# Editing a minibinder against a putative pterin-4-alpha-carbinolamine dehydratase

The target was a putative pterin-4-alpha-carbinolamine dehydratase from bacteria.

Target sequence: MEKLNQQEIQAKMTELDPSWIIFGKFLHRELLFKNFVEAFSFITAVALLAEKANHHPNWNNAYNKVVIALSTHDADGITTKDFDLAKAIDKTALKYV

Starting binder sequence: SRFREQAPNVLFHLDRFRKHGFLRAEEYQRLVEAAYRDPGRAREILRRARRDVEAHKAEQPKLATALLTLIDYALEILEEELAEAQ

Structure prediction before any mutation:
């Protein structure tokens, strides 16, 4: 799968939550949850989506904070797989207010 | 890596945040002028922008956090580039 060019990325960024940013070869989003249980529940939901898509994030969690970075290693950049997972992450995040 | 390689992404996000009233148009324009040519000036502009964003974080905390993250990554690249030029 071929990495997206800058214009393609910028156009697709408008489809995502405005807190997504691009830096280096990654899409990046930080999410803050009410507590650890909600953060972990979100992580679990995203993990199942990632496994179904066979596309997995780089991420970390500290208490109520989850940091997600998406990239396609084999393409050395950002692809439609990264954007598809980012959209699914955004939809999942809406369940946690 | 050099800041100019990341400049299109940084400028794209700062323009979006400027349109939400978060960053002044004149600061954005000064960064556009510096981004490809003057990493020292780009660093100064981003340091000032960072202070302004932090001061207004309570008003729009989600977007301010994203912008601070972006600015910190950009400053890291600029600091490394400027240190290597010494």
């Amino acid at each position: 799968m071929e990495k997206l060019n800058q214009q393609e990325i910028q156009a697709k960024m408008t489809e995502l939550d405005p807190s997504w940013i691009i830096f280096g070869k990654f899409l990046h989003r930080e999410l803050l949850f009410k507590n650890f249980v909600e953060a972990f529940s979100f992580i679990t939901a995203v993990a199942l989506l990632a496994e179904k898509a066979n596309h997995h994030p780089n991420w970390n969690n500290a208490y109520n904070k989850v940091v997600i970075a998406l990239s396609t290693h084999d393409a050395d950049g950002i692809t439609t797989k990264d954007f598809d997972l980012a959209k699914a992450i955004d939809k999942t995040a809406l369940k946690y207010v | 890596s050099r800041f100019r390689e990341q400049a299109p992404n940084v400028l794209f996000h700062l323009d979006r945040f400027r349109k939400h009233g978060f960053l002044r148009a004149e600061e954005y324009q000064r960064l556009v002028e510096a981004a490809y040519r003057d990493p020292g000036r780009a660093r100064e502009i981003l340091r000032r922008a960072r202070r302004d964003v932090e001061a207004h974080k309570a008003e729009q905390p989600k977007l301010a956090t994203a912008l601070l993250t972006l600015i910190d990554y950009a400053l890291e690249i600029l600091e490394e580039e400027l240190a290597e030029a010494q």

All structures and changes in binding were predicted by computation, and none was confirmed by measurement.

## The binding face of helices 1 and 4

The first mutant changed binder proline 8 to glutamate, lysine 19 to arginine, glutamine 29 to methionine and aspartate 52 to serine. The model suggested that this left affinity far lower than at the start. Pro8, in helix 1, had rested against target Gln6, while the others had no lasting contacts. No reliable bound structure emerged, so the cause remained open.

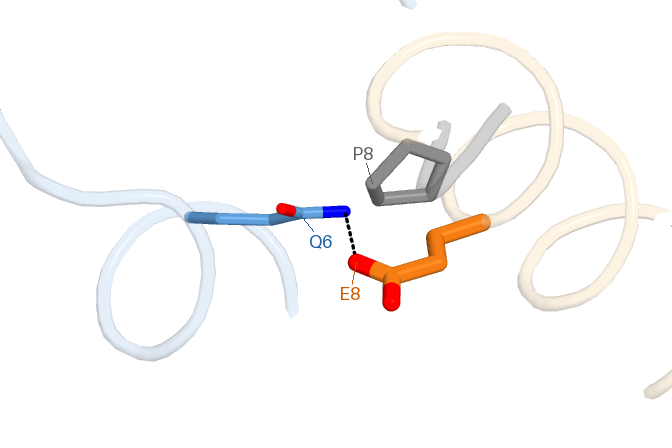
Proline 8 to glutamate beside target Gln6, with the old side chain gray, the new one orange and the target blue. Only one of the repeated predictions is pictured each time, with dashes for its possible hydrogen bonds; the text goes by what most predictions agree on, which may be fewer bonds.

For phenylalanine 17 to glutamate with alanine 66 to arginine, the predicted outcome against the starting design was a large loss. Phe17 had grazed target Pro18, and Ala66, in helix 4, had sat against target Ser19. The mutant could not be placed with confidence, perhaps because charges are costly where the target limits their access to water.

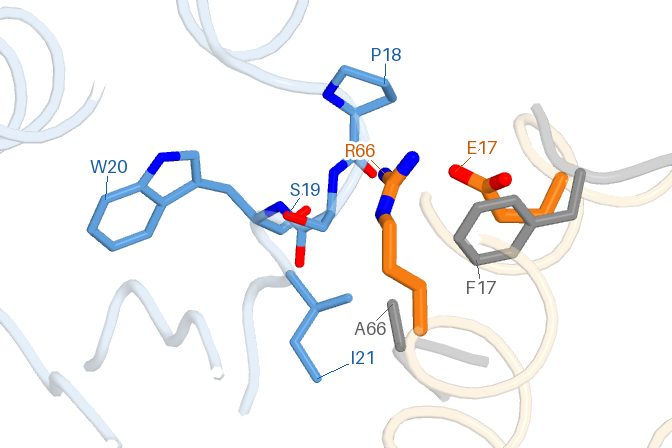
Alanine 66 to arginine and phenylalanine 17 to glutamate, overlaid on the earlier pose near target Pro18 and Ser19.

Changing binder glutamine 6 to methionine, proline 8 to arginine, leucine 70 to arginine and tyrosine 73 to aspartate was strongly affinity-reducing in the model. Methionine could not replace the hydrogen bond from binder Gln6 to the backbone of target Gly24. Leu70 had brushed target Ile21 and Ile22, and Tyr73 had lain on target Phe23, a hydrophobic stretch probably ill suited to charges. No dependable complex formed.

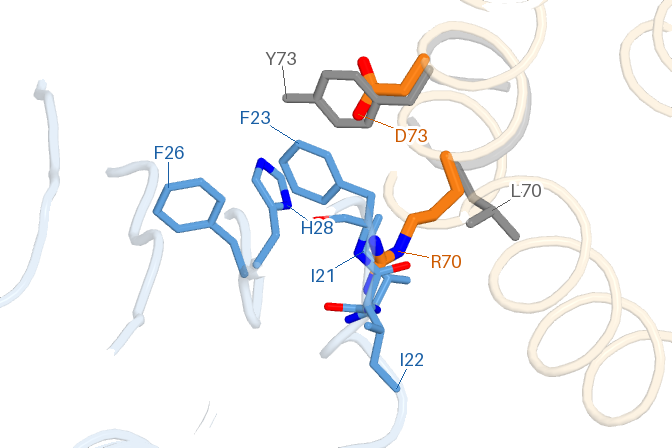
Leucine 70 to arginine and tyrosine 73 to aspartate, overlaid on the earlier pose near target Ile21, Ile22 and Phe23.

Consider lysine 19 to arginine, glutamine 29 to methionine and leucine 63 to phenylalanine. Together they hurt predicted binding badly. Of the original residues, only Leu63 in helix 4 had a steady partner, target Pro18. The mutant's placement was uncertain, and the contacts did not reveal which edit was responsible.

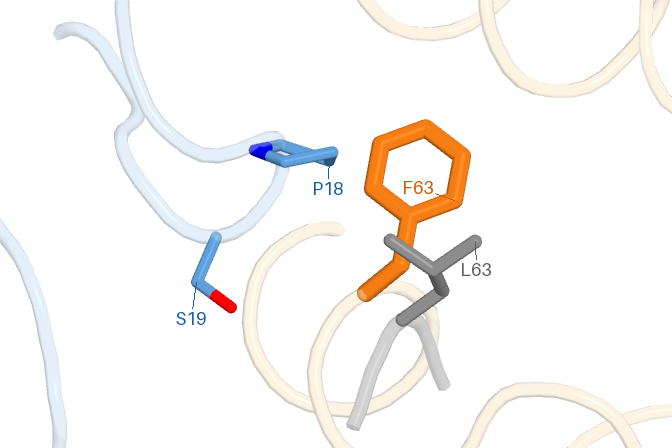
Leucine 63 to phenylalanine beside target Pro18 and Ser19.

For phenylalanine 12 to leucine, lysine 62 to methionine, threonine 69 to phenylalanine and tyrosine 73 to tryptophan, the computed call was far worse. Phe12 had covered target Gln10 and Met13, and Lys62 had formed a salt bridge with target Asp17. Shrinking one and neutralizing the other, while adding bulk over target Ile21 and Phe23, may explain why no clear binding mode remained.

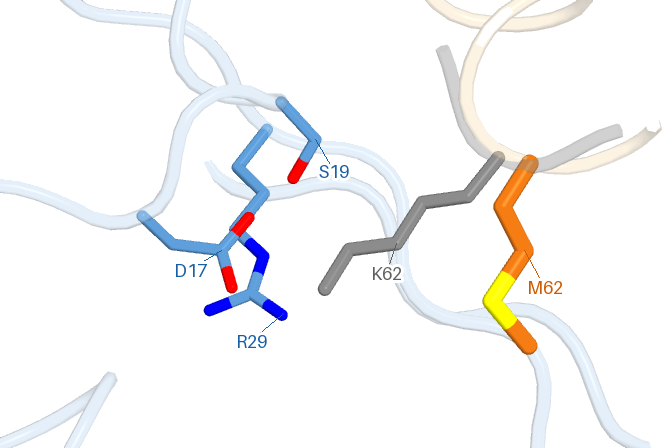
Lysine 62 to methionine, overlaid on the earlier pose near target Asp17, Ser19 and Arg29.

The model suggested that asparagine 9 to aspartate, phenylalanine 17 to tyrosine and lysine 62 to glutamate left affinity far lower. Asn9 had hydrogen-bonded to target Gln6 and touched target Ile22, and aspartate lacks its side-chain donor. Glu62 also reversed the charge facing target Asp17. No trustworthy structure resulted, and the starting sequence remained the best design so far.

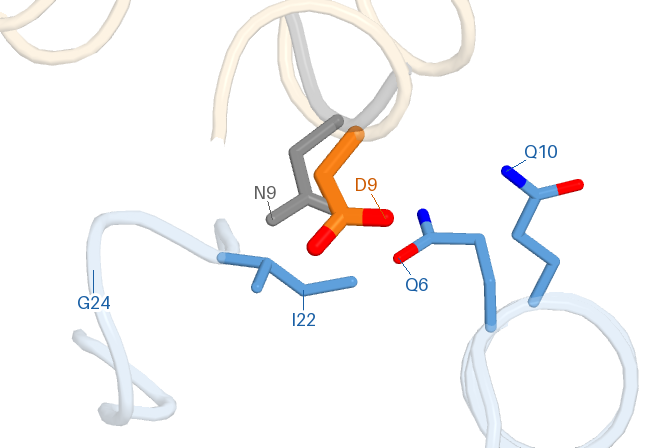
Asparagine 9 to aspartate, overlaid on the earlier pose near target Gln6 and Ile22.

## The target's Pro18 loop and the adjoining strand

For alanine 34 to glutamate with leucine 63 to phenylalanine, the predicted outcome was a large gain, and both edits were carried forward. Glu34, in helix 2, had no stable partner on the target. Phe63 lay on target Pro18 as leucine had, and aromatic rings often stack well against proline. Binder Arg16 gained hydrogen bonds to the backbone of target Met13 and Leu16. Asn9 traded its earlier contacts for a bond to the backbone of target Ile22, and Ala66 eased off target Ser19.

Neither edit was tested alone. However, Phe63 had also appeared with Arg19 and Met29, so that pair now looked the likelier cause of the earlier loss.

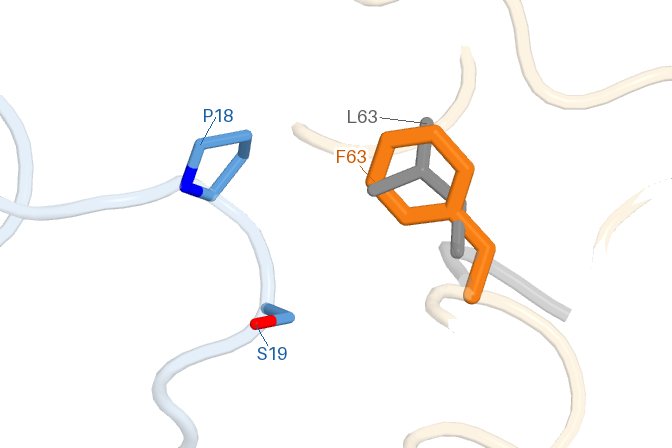
Leucine 63 to phenylalanine with target Pro18 and Ser19.

Changing histidine 13 to phenylalanine, lysine 62 to asparagine, alanine 66 to serine and tyrosine 73 to glutamate was computed to be sharply affinity-reducing. His13 had hydrogen-bonded to the backbone of target Ile22, which a phenyl ring cannot do. The charge paired with target Asp17 and the ring over target Phe23 and Gly24 also disappeared, and no convincing complex remained.

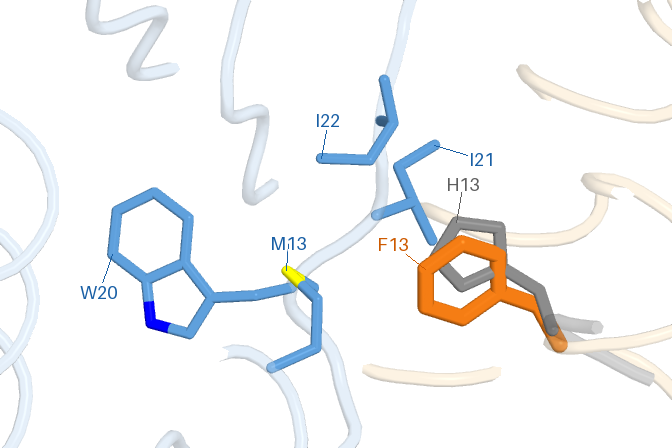
Histidine 13 to phenylalanine among target Met13, Trp20, Ile21 and Ile22.

Take proline 8 to glutamate, aspartate 15 to glutamate and lysine 19 to arginine, all in helix 1. They greatly weakened predicted binding. None of these positions steadily touched the target in the best design so far, so contacts explained neither the loss nor the mutant's uncertain placement.

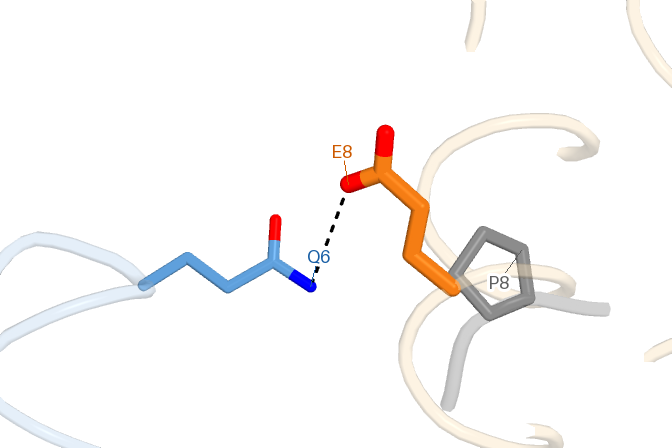
Proline 8 to glutamate near target Gln6.

## Helix 4 along the target's loop and strands

For binder phenylalanine 22 to tyrosine, leucine 23 to proline and tyrosine 73 to histidine, the computed call was better, and all three were kept. The first two lay in a binder loop with no lasting target contact before or after. The smaller ring of His73 still met target Phe23 but no longer reached target Gly24. That did not account for the gain, which may have come from the loop's shape.

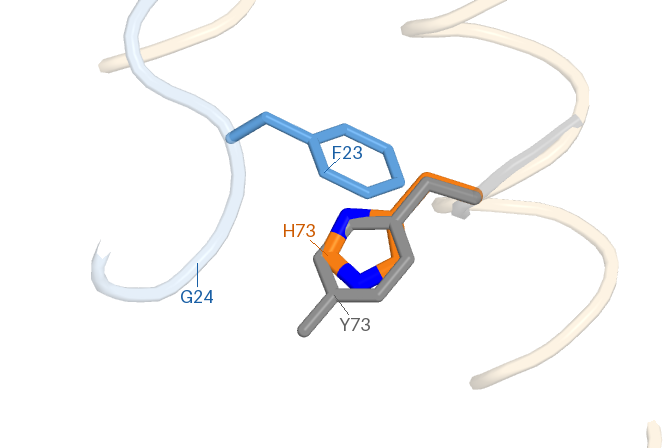
Tyrosine 73 to histidine beside target Phe23 and Gly24.

The model suggested that lysine 62 to glutamate, phenylalanine 63 to alanine and alanine 66 to isoleucine left affinity lower than before. Glu62 abandoned target Asp17 and Ser19 for a salt bridge with target Arg29, packing against target Leu31 and Leu32 and bonding to the latter's backbone. Ile66 reached target Ile21 and Glu30, and helix 1 added contacts with the target loop. Yet Ala63 lost target Pro18, and Thr69 lost target Ile21. The new interactions apparently did not repay those surrendered.

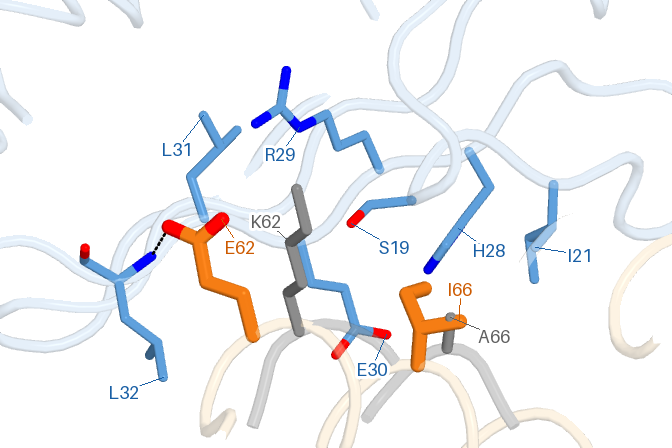
Lysine 62 to glutamate and alanine 66 to isoleucine near target Ile21, Arg29, Glu30 and Leu32.

For leucine 70 to valine with histidine 73 to tyrosine, the predicted outcome against the best design so far was a large loss. Val70 still touched target Ile21, Tyr73 spanned target Phe23 and Gly24, and Ala66 returned to target Ser19. Lys62 came near the like charge of target Arg29. These shifts explained little, although valine is shorter than leucine and less favorable in a helix.

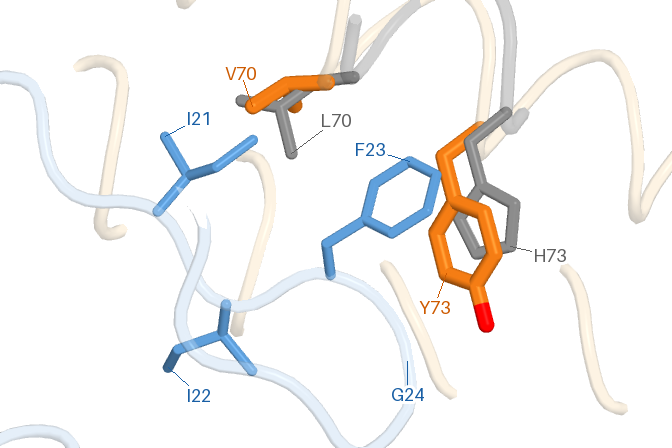
Histidine 73 to tyrosine and leucine 70 to valine along target Ile21 through Gly24.

Changing asparagine 9 to glutamine and histidine 13 to phenylalanine was strongly affinity-reducing in the prediction. Both original residues had hydrogen-bonded to the backbone of target Ile22. Such bonds demand precise geometry, so lengthening one side chain and removing the other's polar atoms plausibly left the binder without a well-defined position.

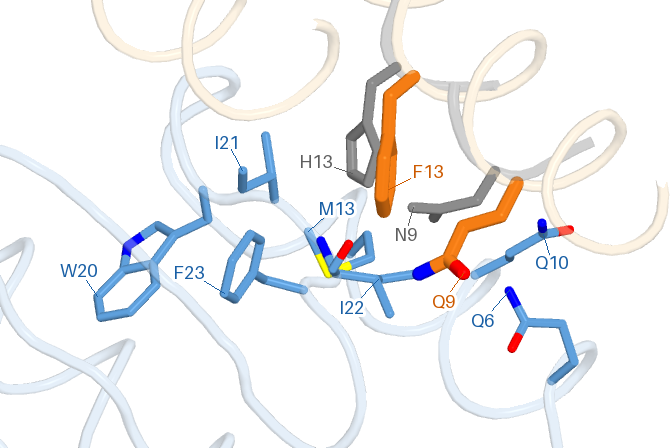
Histidine 13 to phenylalanine and asparagine 9 to glutamine, overlaid on the earlier pose near target Ile21 and Ile22.

Consider alanine 7 to leucine with histidine 73 to tyrosine. The pair left predicted binding about the same and was not kept. Position 7, in helix 1, had no steady target contact either way. Tyr73 again added target Gly24, and Lys62 again approached target Arg29. Since these changes were tolerated here, Val70 became the likelier cause of the loss when it accompanied Tyr73.

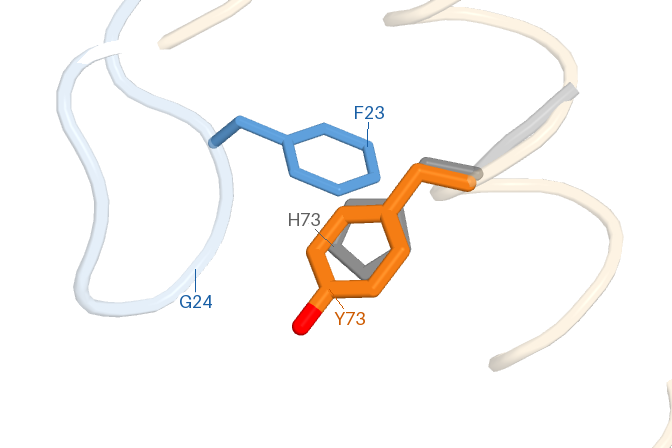
Histidine 73 to tyrosine beside target Phe23 and Gly24.

For proline 61 to leucine, lysine 62 to leucine, phenylalanine 63 to leucine and leucine 70 to glutamate, the computed call was far worse. Pro61 had no regular partner, but the other edits removed the charge facing target Asp17, took the ring off target Pro18 and put an acid where leucine had met target Ile21. Any of these could have contributed, and no reliable complex was found.

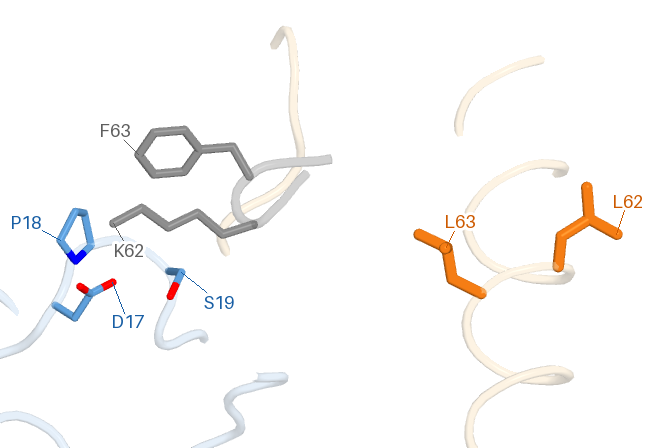
Lysine 62 to leucine and phenylalanine 63 to leucine, overlaid on the earlier pose near target Asp17, Pro18 and Ser19.

## Helix 1 and the neighboring hydrophobic patch

The model suggested that asparagine 9 to valine with arginine 16 to valine left affinity far lower. Asn9 had bonded to the backbone of target Ile22. Arg16 had done likewise at target Met13 and Leu16, while lying against target Met13 and Pro18. Valine's short side chain cannot form hydrogen bonds, which probably explained why the mutant had no settled placement.

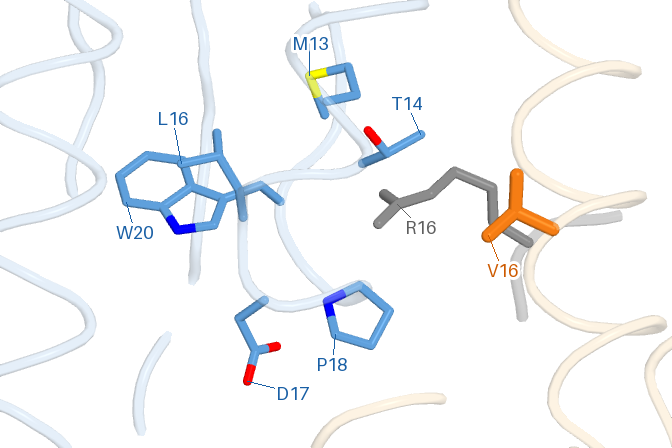
Arginine 16 to valine, overlaid on the earlier pose near target Met13, Leu16 and Pro18.

For alanine 7 to leucine, proline 8 to glutamate, aspartate 15 to glutamate and histidine 73 to tyrosine, the predicted outcome was a gain, and all four were carried forward. Positions 7, 8 and 15 still lacked stable target contacts. Tyr73 covered target Phe23 and Gly24, Phe12 gained target Ile22, and Lys62 drew near target Arg29.

Leu7 and Tyr73 together had been neutral, which pointed to the two glutamates. They may have steadied helix 1, since glutamate favors a helix more than proline or aspartate does. Their earlier loss had come alongside Arg19 and in a different background.

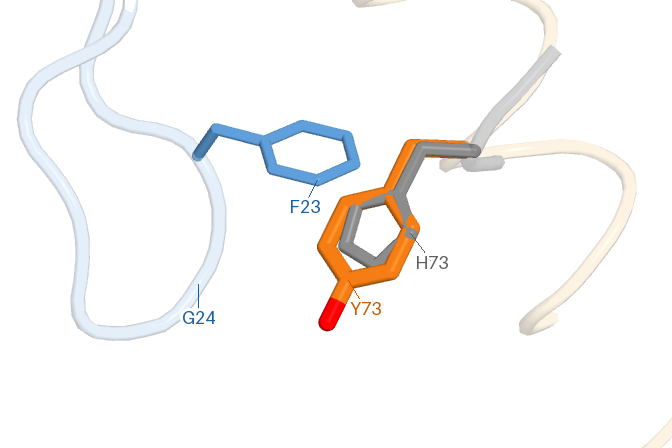
Histidine 73 to tyrosine with target Phe23 and Gly24.

Changing histidine 20 to leucine, threonine 69 to alanine, leucine 70 to phenylalanine and tyrosine 73 to histidine was computed to be severely affinity-reducing. His20 had rested on target Pro18, while the other three had together covered target Ile21, Phe23 and Gly24. His73 had been tolerated before, so suspicion fell on the other edits, though the structure was too uncertain to separate them.

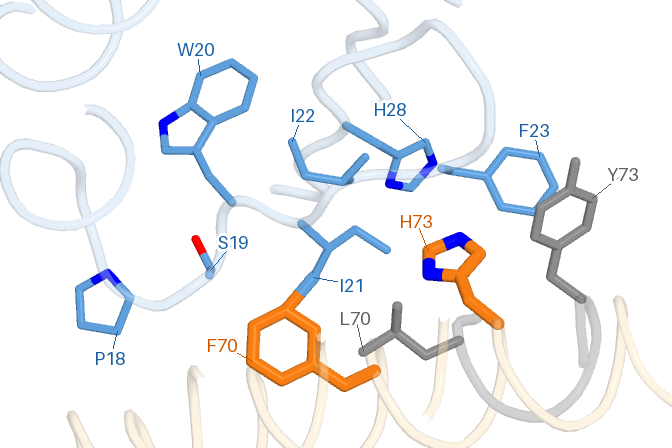
Leucine 70 to phenylalanine and tyrosine 73 to histidine near target Ile21, Ile22 and Phe23.

Take histidine 13 to tryptophan, arginine 16 to tyrosine, histidine 20 to tyrosine and lysine 62 to threonine. They hurt predicted binding badly. Bulky rings replaced two backbone-bonding side chains and a neighbor of target Pro18, and threonine could not form the salt bridge to target Asp17. No credible complex appeared, perhaps because of both crowding and lost polar contacts.

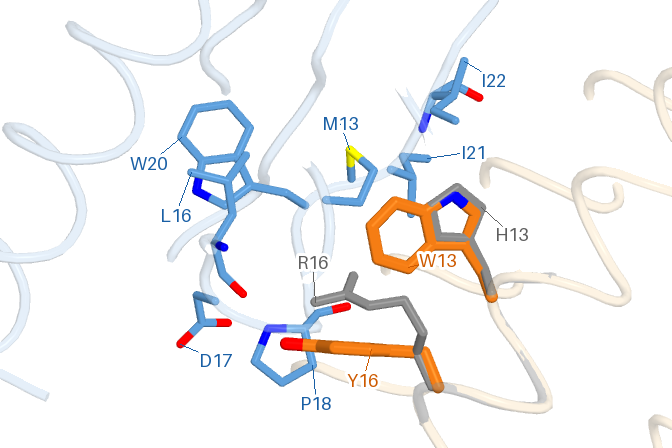
Arginine 16 to tyrosine and histidine 13 to tryptophan, overlaid on the earlier pose near target Met13, Leu16, Pro18 and Ile22.

## The whole interface

The best design overall carried Leu7, Glu8, Glu15, Tyr22, Pro23, Glu34 and Phe63, with position 73 back at its original tyrosine. It was predicted to bind far better than the start, with a confidently modelled interface.

Final binder sequence: SRFREQLENVLFHLERFRKHGYPRAEEYQRLVEEAYRDPGRAREILRRARRDVEAHKAEQPKFATALLTLIDYALEILEEELAEAQ

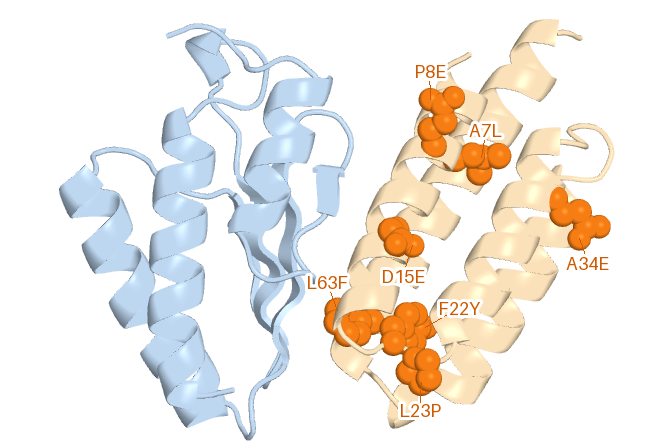
The final complex, with the target pale blue, the binder pale orange and side chains that differ from the start as orange spheres.

In helix 1, the predictions favored polar side chains able to reach the target's backbone: Asn9 and His13 for target Ile22, and Arg16 for target Met13 and Leu16. Rings flanked them, with Phe12 on target Gln10, Met13 and Ile22, and His20 on target Pro18. In helix 4, they favored a positive Lys62 opposite target Asp17, an aromatic Phe63 on target Pro18, compact Thr69 and hydrophobic Leu70 over target Ile21, and tyrosine or histidine at 73 against target Phe23. Edits outside the contact surface also appeared to help, possibly by shaping the binder.

The predictions disfavored mutants that replaced the backbone-bonding residues, Lys62 or Leu70, put charges against the target's hydrophobic strand, or carried Arg19. Because every mutant combined edits, these preferences remained inferences about the individual positions.